The target is a bacterial DUF4406 domain-containing protein: MKIYIAGKITKCLNFKAKFGAAEEKLCAEGHIVMNPAVLPGRFDFDDYMHICYAMIDVCDAVYFLDNWQDSRGAKLEMEYSIASGKMVLFEAMQAENLGNMMI

The starting binder is an antibody Fv: VH: QVQLQESGPGLVKPSETLSLTCSVSGGSIKFARLTWIRQPPGKGLEWVGYIESSGFTNYNPSLKSRITISVAPSKNHFSLELTSMTAADTAVYYCARRENKDGKYKDYWGQGTLVTVSS VL: DIVMTQSPVSLPVTPGEPASISCNSSQSLLRRNGRSALDWYLQKPGQSPKLMIYLASRRDFGVPDRFSGSGSGTDFTLKISRVEAEDVGVYYCMQDLGGTWTFGPGTRVDIK

Co-folded model of the target and the binder:
Amino acid sequence: MKIYIAGKITKCLNFKAKFGAAEEKLCAEGHIVMNPAVLPGRFDFDDYMHICYAMIDVCDAVYFLDNWQDSRGAKLEMEYSIASGKMVLFEAMQAENLGNMMI
Amino acid sequence: QVQLQESGPGLVKPSETLSLTCSVSGGSIKFARLTWIRQPPGKGLEWVGYIESSGFTNYNPSLKSRITISVAPSKNHFSLELTSMTAADTAVYYCARRENKDGKYKDYWGQGTLVTVSS
Amino acid sequence: DIVMTQSPVSLPVTPGEPASISCNSSQSLLRRNGRSALDWYLQKPGQSPKLMIYLASRRDFGVPDRFSGSGSGTDFTLKISRVEAEDVGVYYCMQDLGGTWTFGPGTRVDIK
């Protein structure tokens, strides 16, 4: 699949490492990864959202890092992914799913 | 070839909970939207909700408080529970699987199972 | 809530002639990428619904090219260039904007 990574960038000191680790994992699983953490800094929030929505448009799924709910941009990307019919994936299992997958 | 089959009781008493299972064969439930749709006799189609293998769900707002959709990846199944059944819930219940890759849909439906709510 | 309407309610057809079905959405179904989140299904008598057209104009695998979809935003049309006896059934449009599905009320196509 083609997968976009969504998560907290603003006020996240290690965001490049977190996005990079997710990219490595997804690539090892055979996916093509769109990593927005490679975008240059110091553009406006609206400019990043415009670019990132276009990145999502060309993907099949969006992979949400465990910090995504702390990010205004990632929360908007969640709404956008649902509205665009993209599959929603999570780095961290939701508490409900963890209970369902107990060994 | 991907095939879907609904299973569960054909008769449910008022106020009880409906439980249906959809068995998927010939393909994985991963990377697909796993959907429940219903059709009252002689009437149109109504979406109930979906689950993705990640556990992400989205439900019809008019039914949301009564719905639980779950996935059993190890059995390649997904399920619907609908609580507090009434005569208005009498319908044929369909399961469906949609894959969306590169903007192309692969859409598979079960044959449907009639559920009647009666005393 | 997105309201879907269809016209006509019933469409008697003569084999070999064209047919046209309209679908309207109370809100624009247009996505940012220029595609509209509108699908068409056919439910033949006694069968499950079958996807015919998705994203307003794309034919599903195995759907004959006599079926075509058109429209954008709020107004959509399904056309059958030459109706065949196997085309009878109920045609539903369906919106998939925002992750929720809403079906239209259906258009019954029958042979005259």

Numbering is sequential along each chain. H: and L: mark the binder's heavy and light chains, and unprefixed residues belong to the target.

The site centers on a strand, Met87 to Phe90, that offers hydrophobic side chains and backbone hydrogen bonds to the heavy chain. CDR-H3 reaches the charged Lys2 and Asp60, while CDR-L1 meets a helical surface including His50, Tyr53, Tyr80 and Ser84. All structures and outcomes here are computed predictions, untested by experiment.

## Positions H:52 and L:32

What happens with H:Glu52→Tyr and L:Arg32→Ser? The variant greatly underperforms the starting design in silico. H:Glu52 lies against Met87 and hydrogen-bonds to the Val88 backbone, while L:Arg32 engages His50, Tyr53 and Tyr80. The variant has no reliable pose, so its contacts cannot be read. The start remains the current lead.

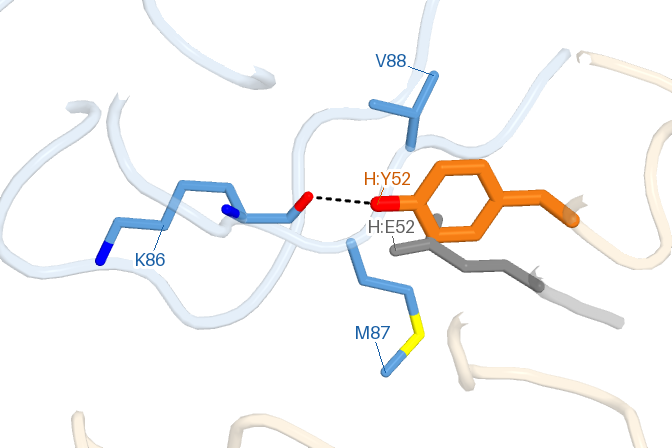
H:Glu52→Tyr beside Lys86, Met87 and Val88, with the old side chain gray, the new one orange and target residues blue. Here and below, any dashes link polar atoms that lie close in one sampled model; a bond that most other predictions lack is treated as absent in the text.

## Positions H:54 and H:56

How do H:Ser54→Asn and H:Phe56→Trp fare? They bring a predicted loss. Asparagine keeps the bond to the Val88 backbone, and tryptophan adds Met78 to the packing on Ile82, Val88 and Phe90. Elsewhere a Met101 contact appears, but contacts with His31, Gly85 and Asp57 vanish, suggesting that the added bulk disturbs the wider fit.

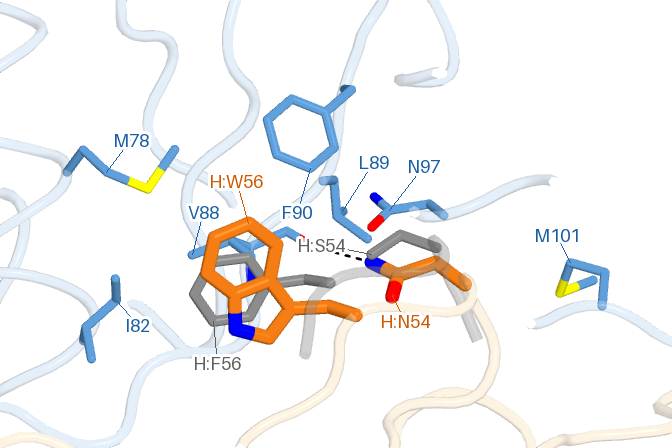
H:Ser54→Asn and H:Phe56→Trp with Met78, Ile82, Val88 and Phe90.

## Positions H:33 and H:100

What follows from H:Arg33→Ile and H:Asn100→Ile? The pair is predicted to destabilize the complex severely. H:Arg33 only grazes Gly85 to Met87, whereas H:Asn100 hydrogen-bonds to the Gly85 backbone. An isoleucine side chain cannot make that bond, but without a dependable pose the cause stays uncertain.

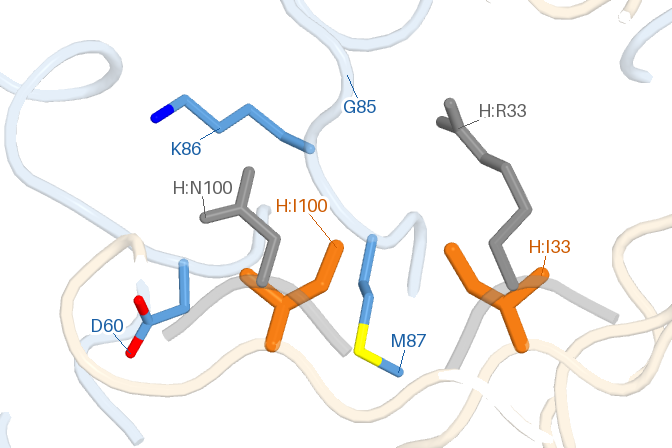
H:Arg33→Ile and H:Asn100→Ile near Asp60, Gly85 and Met87.

## Positions H:31 and L:31

What do H:Phe31→Tyr and L:Arg31→Tyr do? This variant underperforms in silico. H:Tyr31 trades Met87 for Leu89 and hydrogen-bonds to Glu29. L:Tyr31 still rests on Ser84 but lacks arginine's bonds to the Ala83 and Ser84 backbone. The binder shifts, and L:Arg32 loses His50 and Tyr53, so weaker light-chain anchoring may contribute.

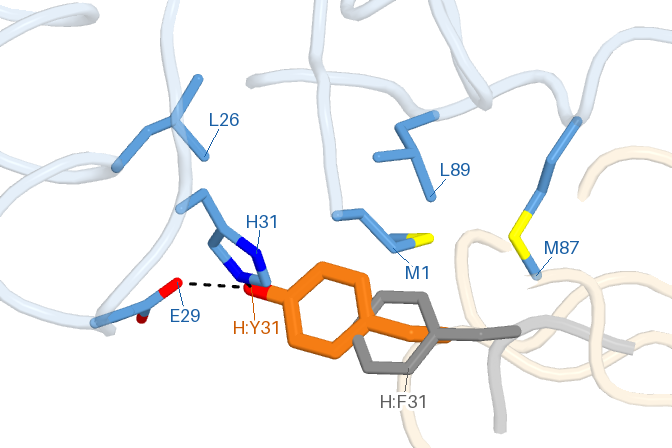
H:Phe31→Tyr among Met1, Glu29, His31, Met87 and Leu89.

## Positions H:33 and H:54

How does H:Arg33→Glu with H:Ser54→Gly compare? The predicted loss is large, and no trustworthy pose emerges. One substitution reverses a charge near Lys86, and the other removes the hydroxyl that bonds to the Val88 backbone. Either could be responsible.

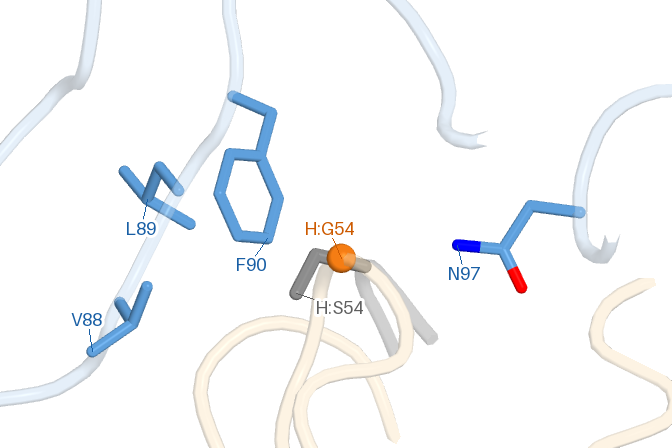
H:Ser54→Gly, overlaid on the earlier pose, beside Val88, Leu89 and Phe90.

## Positions H:33 and H:52

What happens with H:Arg33→Phe and H:Glu52→Gln? The variant outperforms the start in silico and becomes the current lead. Where arginine made only glancing contact, phenylalanine settles against Gly85 and Met87, although H:Phe31 loses His31 and Met87. Glutamine retains the Met87 and Val88 contacts and adds a bond to the Lys86 backbone. A ring plausibly suits this nonpolar patch, and an amide can donate hydrogen bonds to backbone carbonyls, but their contributions cannot be separated.

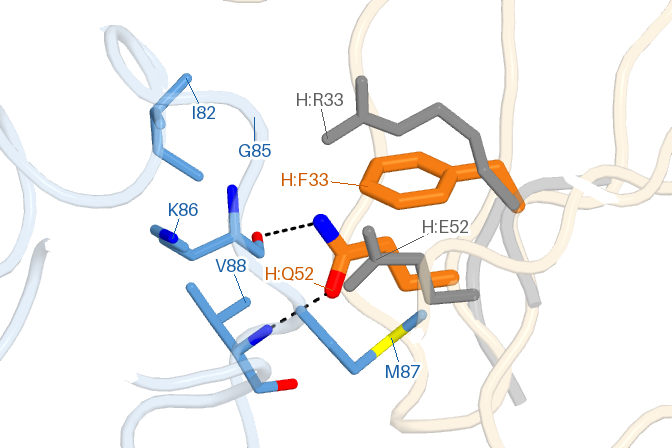
H:Arg33→Phe and H:Glu52→Gln with Gly85, Lys86, Met87 and Val88.

## Position H:58

What does H:Asn58→Ile do? It is predicted to stabilize the complex and is carried forward. Asparagine hardly reaches Ile82 and Asn100, whereas isoleucine sits against Gly99. Having no side chain, glycine lets a nonpolar group approach closely, and that packing appears to outweigh the loss of the bond from H:Gln52 to Lys86.

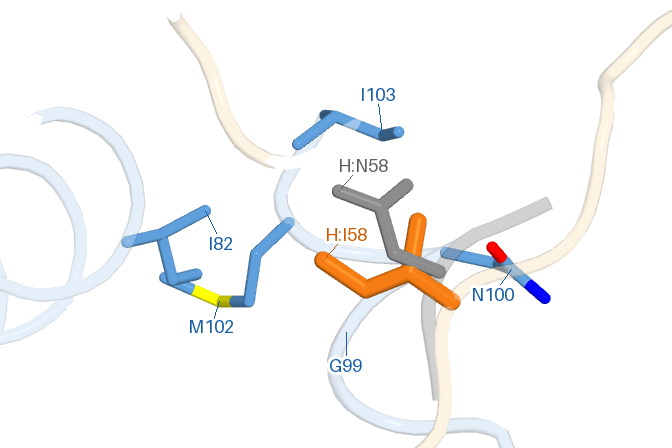
H:Asn58→Ile near Ile82, Gly99, Asn100 and Ile103.

## Positions H:100 and L:97

How do H:Asn100→Gln and L:Leu97→Gly fare? They give a predicted gain, and both join the current lead. Before and after, H:100 merely brushes Asp60 and Gly85, as L:97 does Ala83. Elsewhere, L:Arg31 regains a bond to the Ser84 backbone. The substituted residues' own contacts do not explain the result.

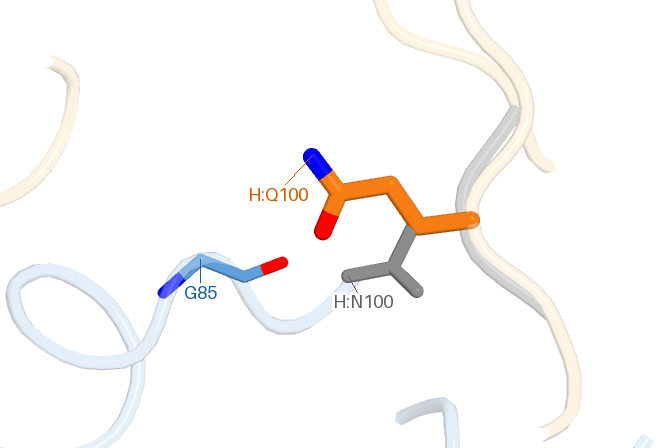
H:Asn100→Gln beside Gly85.

## Positions H:58 and L:97

What follows from H:Ile58→Asn and L:Gly97→Tyr? A large predicted loss results. Asparagine gives up the packing on Gly99 and Ile103, while tyrosine, like glycine, scarcely meets Ala83. H:Phe56 loses Phe90, and H:Tyr59 loses its backbone bond to Asn100. New contacts with Lys86, Asp57 and Ala83 apparently cannot compensate, consistent with isoleucine's earlier benefit.

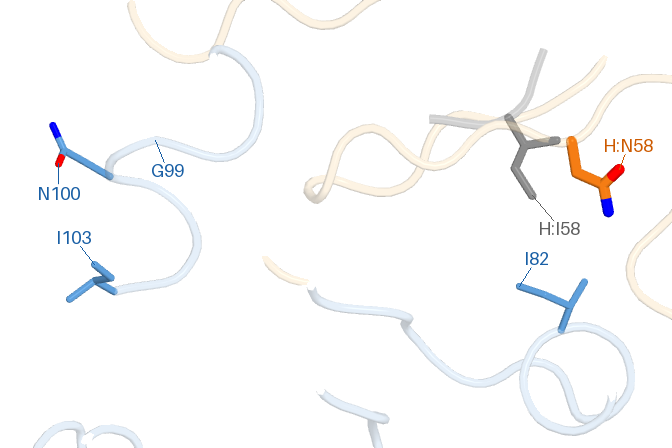
H:Ile58→Asn with Ile82, Gly99, Asn100 and Ile103.

## Positions H:56 and L:32

What do H:Phe56→Leu and L:Arg32→Lys do? They are predicted to destabilize the complex strongly. Leucine keeps Ile82, Val88 and Leu98 but no longer reaches Met78, Phe90 or Gly99. Lysine stays against Tyr53 and Tyr80 without bonding to His50. Preserving hydrophobicity and charge seems insufficient when shape and reach change.

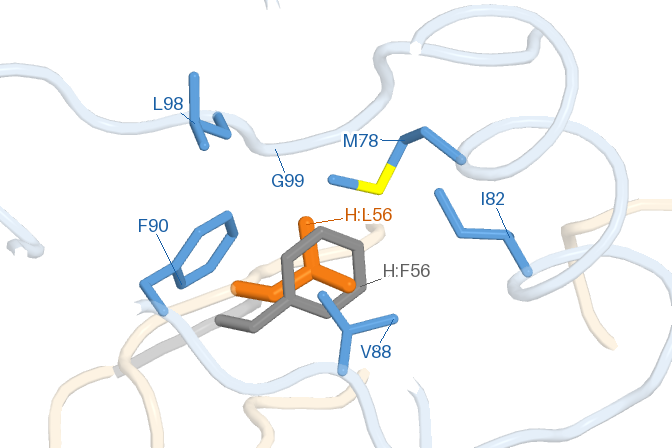
H:Phe56→Leu among Met78, Ile82, Val88, Phe90, Leu98 and Gly99.

## Positions H:52 and H:102

How does H:Gln52→Tyr with H:Asp102→Tyr compare? It underperforms by a wide margin in silico and cannot be placed reliably. The substitutions remove an amide bonded to the Val88 backbone and a salt bridge to Lys2. Both variants with H:Tyr52 lack a clear pose, hinting that the ring is too bulky, though each carries a second substitution.

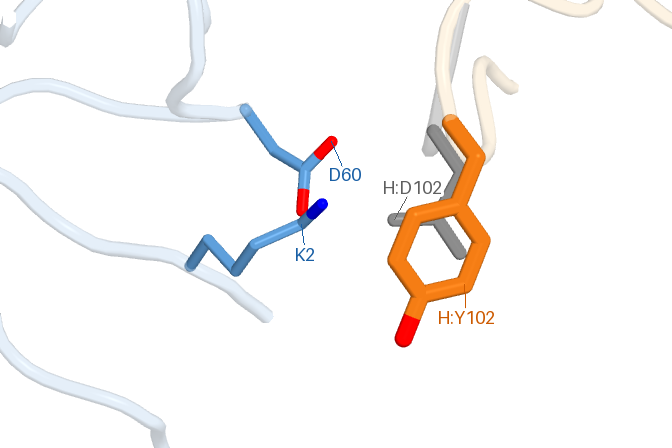
H:Asp102→Tyr, overlaid on the earlier pose, beside Lys2 and Asp60.

## Positions H:102 and L:32

What happens with H:Asp102→Thr and L:Arg32→Thr? The outcome is a predicted loss. H:Thr102 exchanges the Lys2 salt bridge for an extra hydrogen bond to Asp60. L:Thr32 bonds to Tyr80 but loses the His50 bond and the packing on both tyrosines, probably because it is too short to span them.

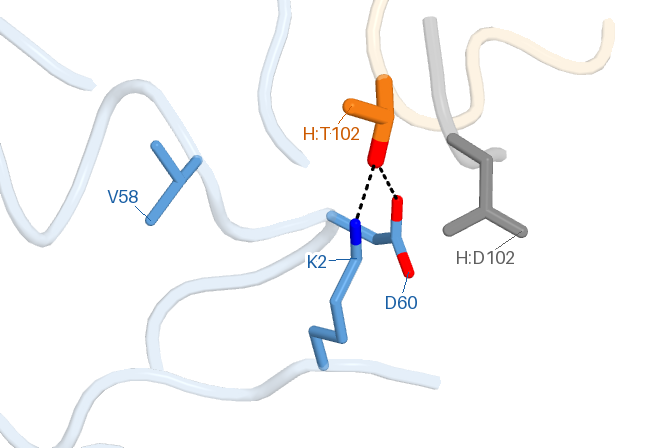
H:Asp102→Thr near Lys2, Val58 and Asp60.

## Positions H:33 and H:58

How do H:Phe33→Gly and H:Ile58→Leu fare? The variant markedly underperforms the current lead in silico. Glycine leaves Gly85 and Met87 without the ring's packing, and leucine keeps Gly99 but not Ile103. The binder shifts, with CDR-H1 engaging Glu29 while H:Phe31 loses Met1, His31 and Leu89. The ring at H:33 may help hold this loop in place.

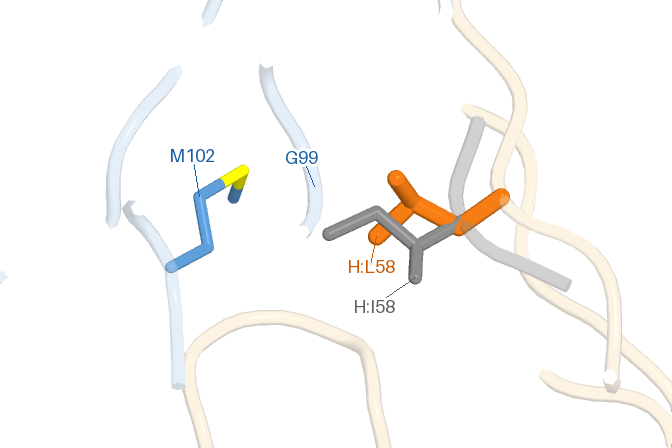
H:Ile58→Leu beside Gly99 and Met102, with the earlier binder overlaid on the variant's pose.

## Position H:102

What does H:Asp102→Asn do? It is roughly neutral in silico and is not adopted. The Lys2 salt bridge becomes a hydrogen bond, and the backbone bond to Asp60 persists. Losing attraction to Lys2 may be balanced by relieving repulsion from Asp60.

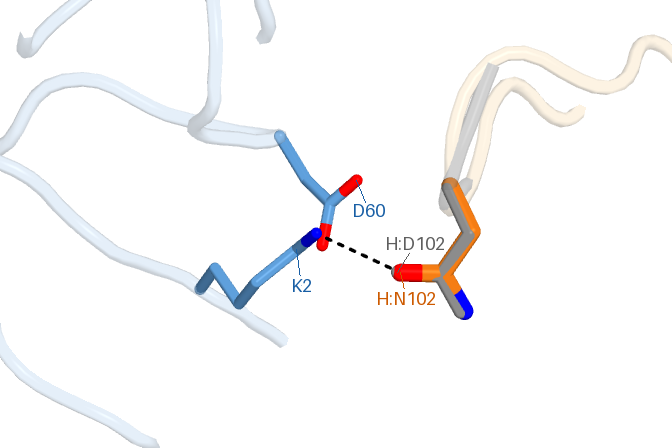
H:Asp102→Asn with Lys2 and Asp60.

## Positions H:31 and H:33

What follows from H:Phe31→Trp and H:Phe33→Leu? Together they are predicted to destabilize the complex. Tryptophan keeps the same partners, Met1, His31 and Leu89, but leucine loses Gly85 and only skims Met87. H:Ser54 also loses Leu89, though H:Gln52 regains its Lys86 bond. Thinner packing at H:33 is a plausible cause.

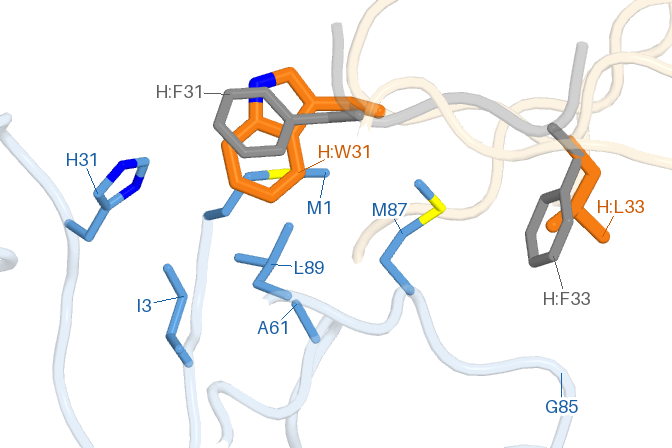
H:Phe31→Trp and H:Phe33→Leu among Met1, His31, Gly85, Met87 and Leu89.

## Position H:59

How does H:Tyr59→Ser compare? It underperforms in silico. The backbone bond to Asn100 disappears, leaving a faint contact with Met102, while H:Phe33 loses Gly85 and H:Phe56 loses Gly99. Since tyrosine bonds through its backbone, its ring probably acts indirectly by supporting the local structure.

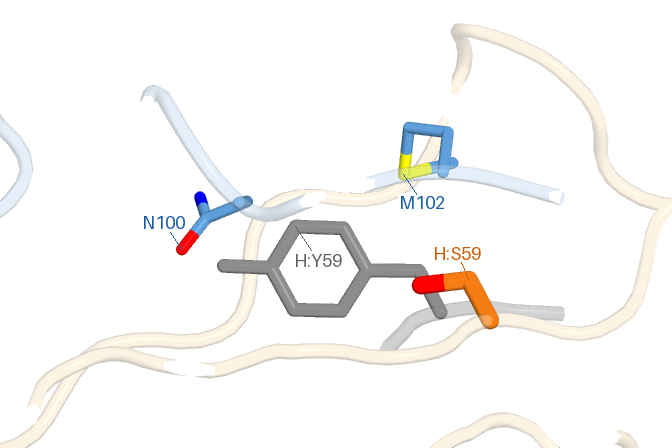
H:Tyr59→Ser near Asn100 and Met102.

## What the target favors

The best design combines H:Arg33→Phe, H:Glu52→Gln, H:Asn58→Ile, H:Asn100→Gln and L:Leu97→Gly, and it far outperforms the start in silico, with a confidently predicted interface: VH: QVQLQESGPGLVKPSETLSLTCSVSGGSIKFAFLTWIRQPPGKGLEWVGYIQSSGFTIYNPSLKSRITISVAPSKNHFSLELTSMTAADTAVYYCARREQKDGKYKDYWGQGTLVTVSS VL: DIVMTQSPVSLPVTPGEPASISCNSSQSLLRRNGRSALDWYLQKPGQSPKLMIYLASRRDFGVPDRFSGSGSGTDFTLKISRVEAEDVGVYYCMQDGGGTWTFGPGTRVDIK

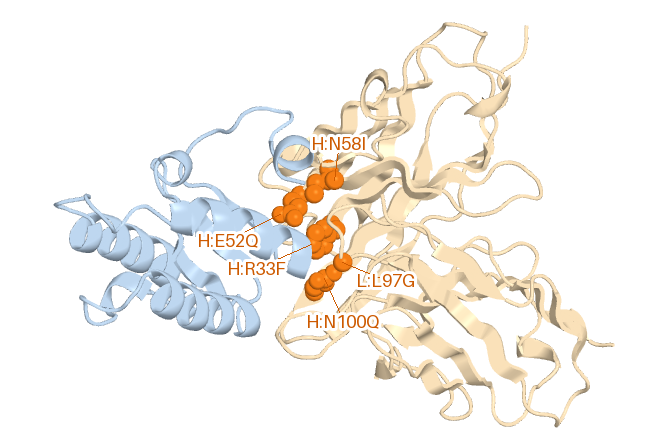
The final complex, with the target pale blue, the binder pale orange and side chains that differ from the start as orange spheres.

The predictions favor hydrophobic packing around the target's strand: phenylalanine at H:31 for Met1, His31 and Leu89, at H:33 for Gly85 and Met87, and at H:56 for the patch around Ile82 and Phe90. Isoleucine at H:58 and tyrosine at H:59 have the most direct support, from single substitutions.

They also favor polar side chains of modest size, H:Gln52 and H:Ser54, bonding to the Val88 backbone. Arginine suits L:31, by the Ala83 and Ser84 backbone, and L:32, across His50, Tyr53 and Tyr80. Either aspartate or asparagine serves at H:102, beside Lys2 and Asp60.

The predictions argue against tyrosine at H:52, small or aliphatic residues at H:33, resizing the phenylalanines at H:31 and H:56, and replacing either CDR-L1 arginine, although these cautions all rest on paired substitutions.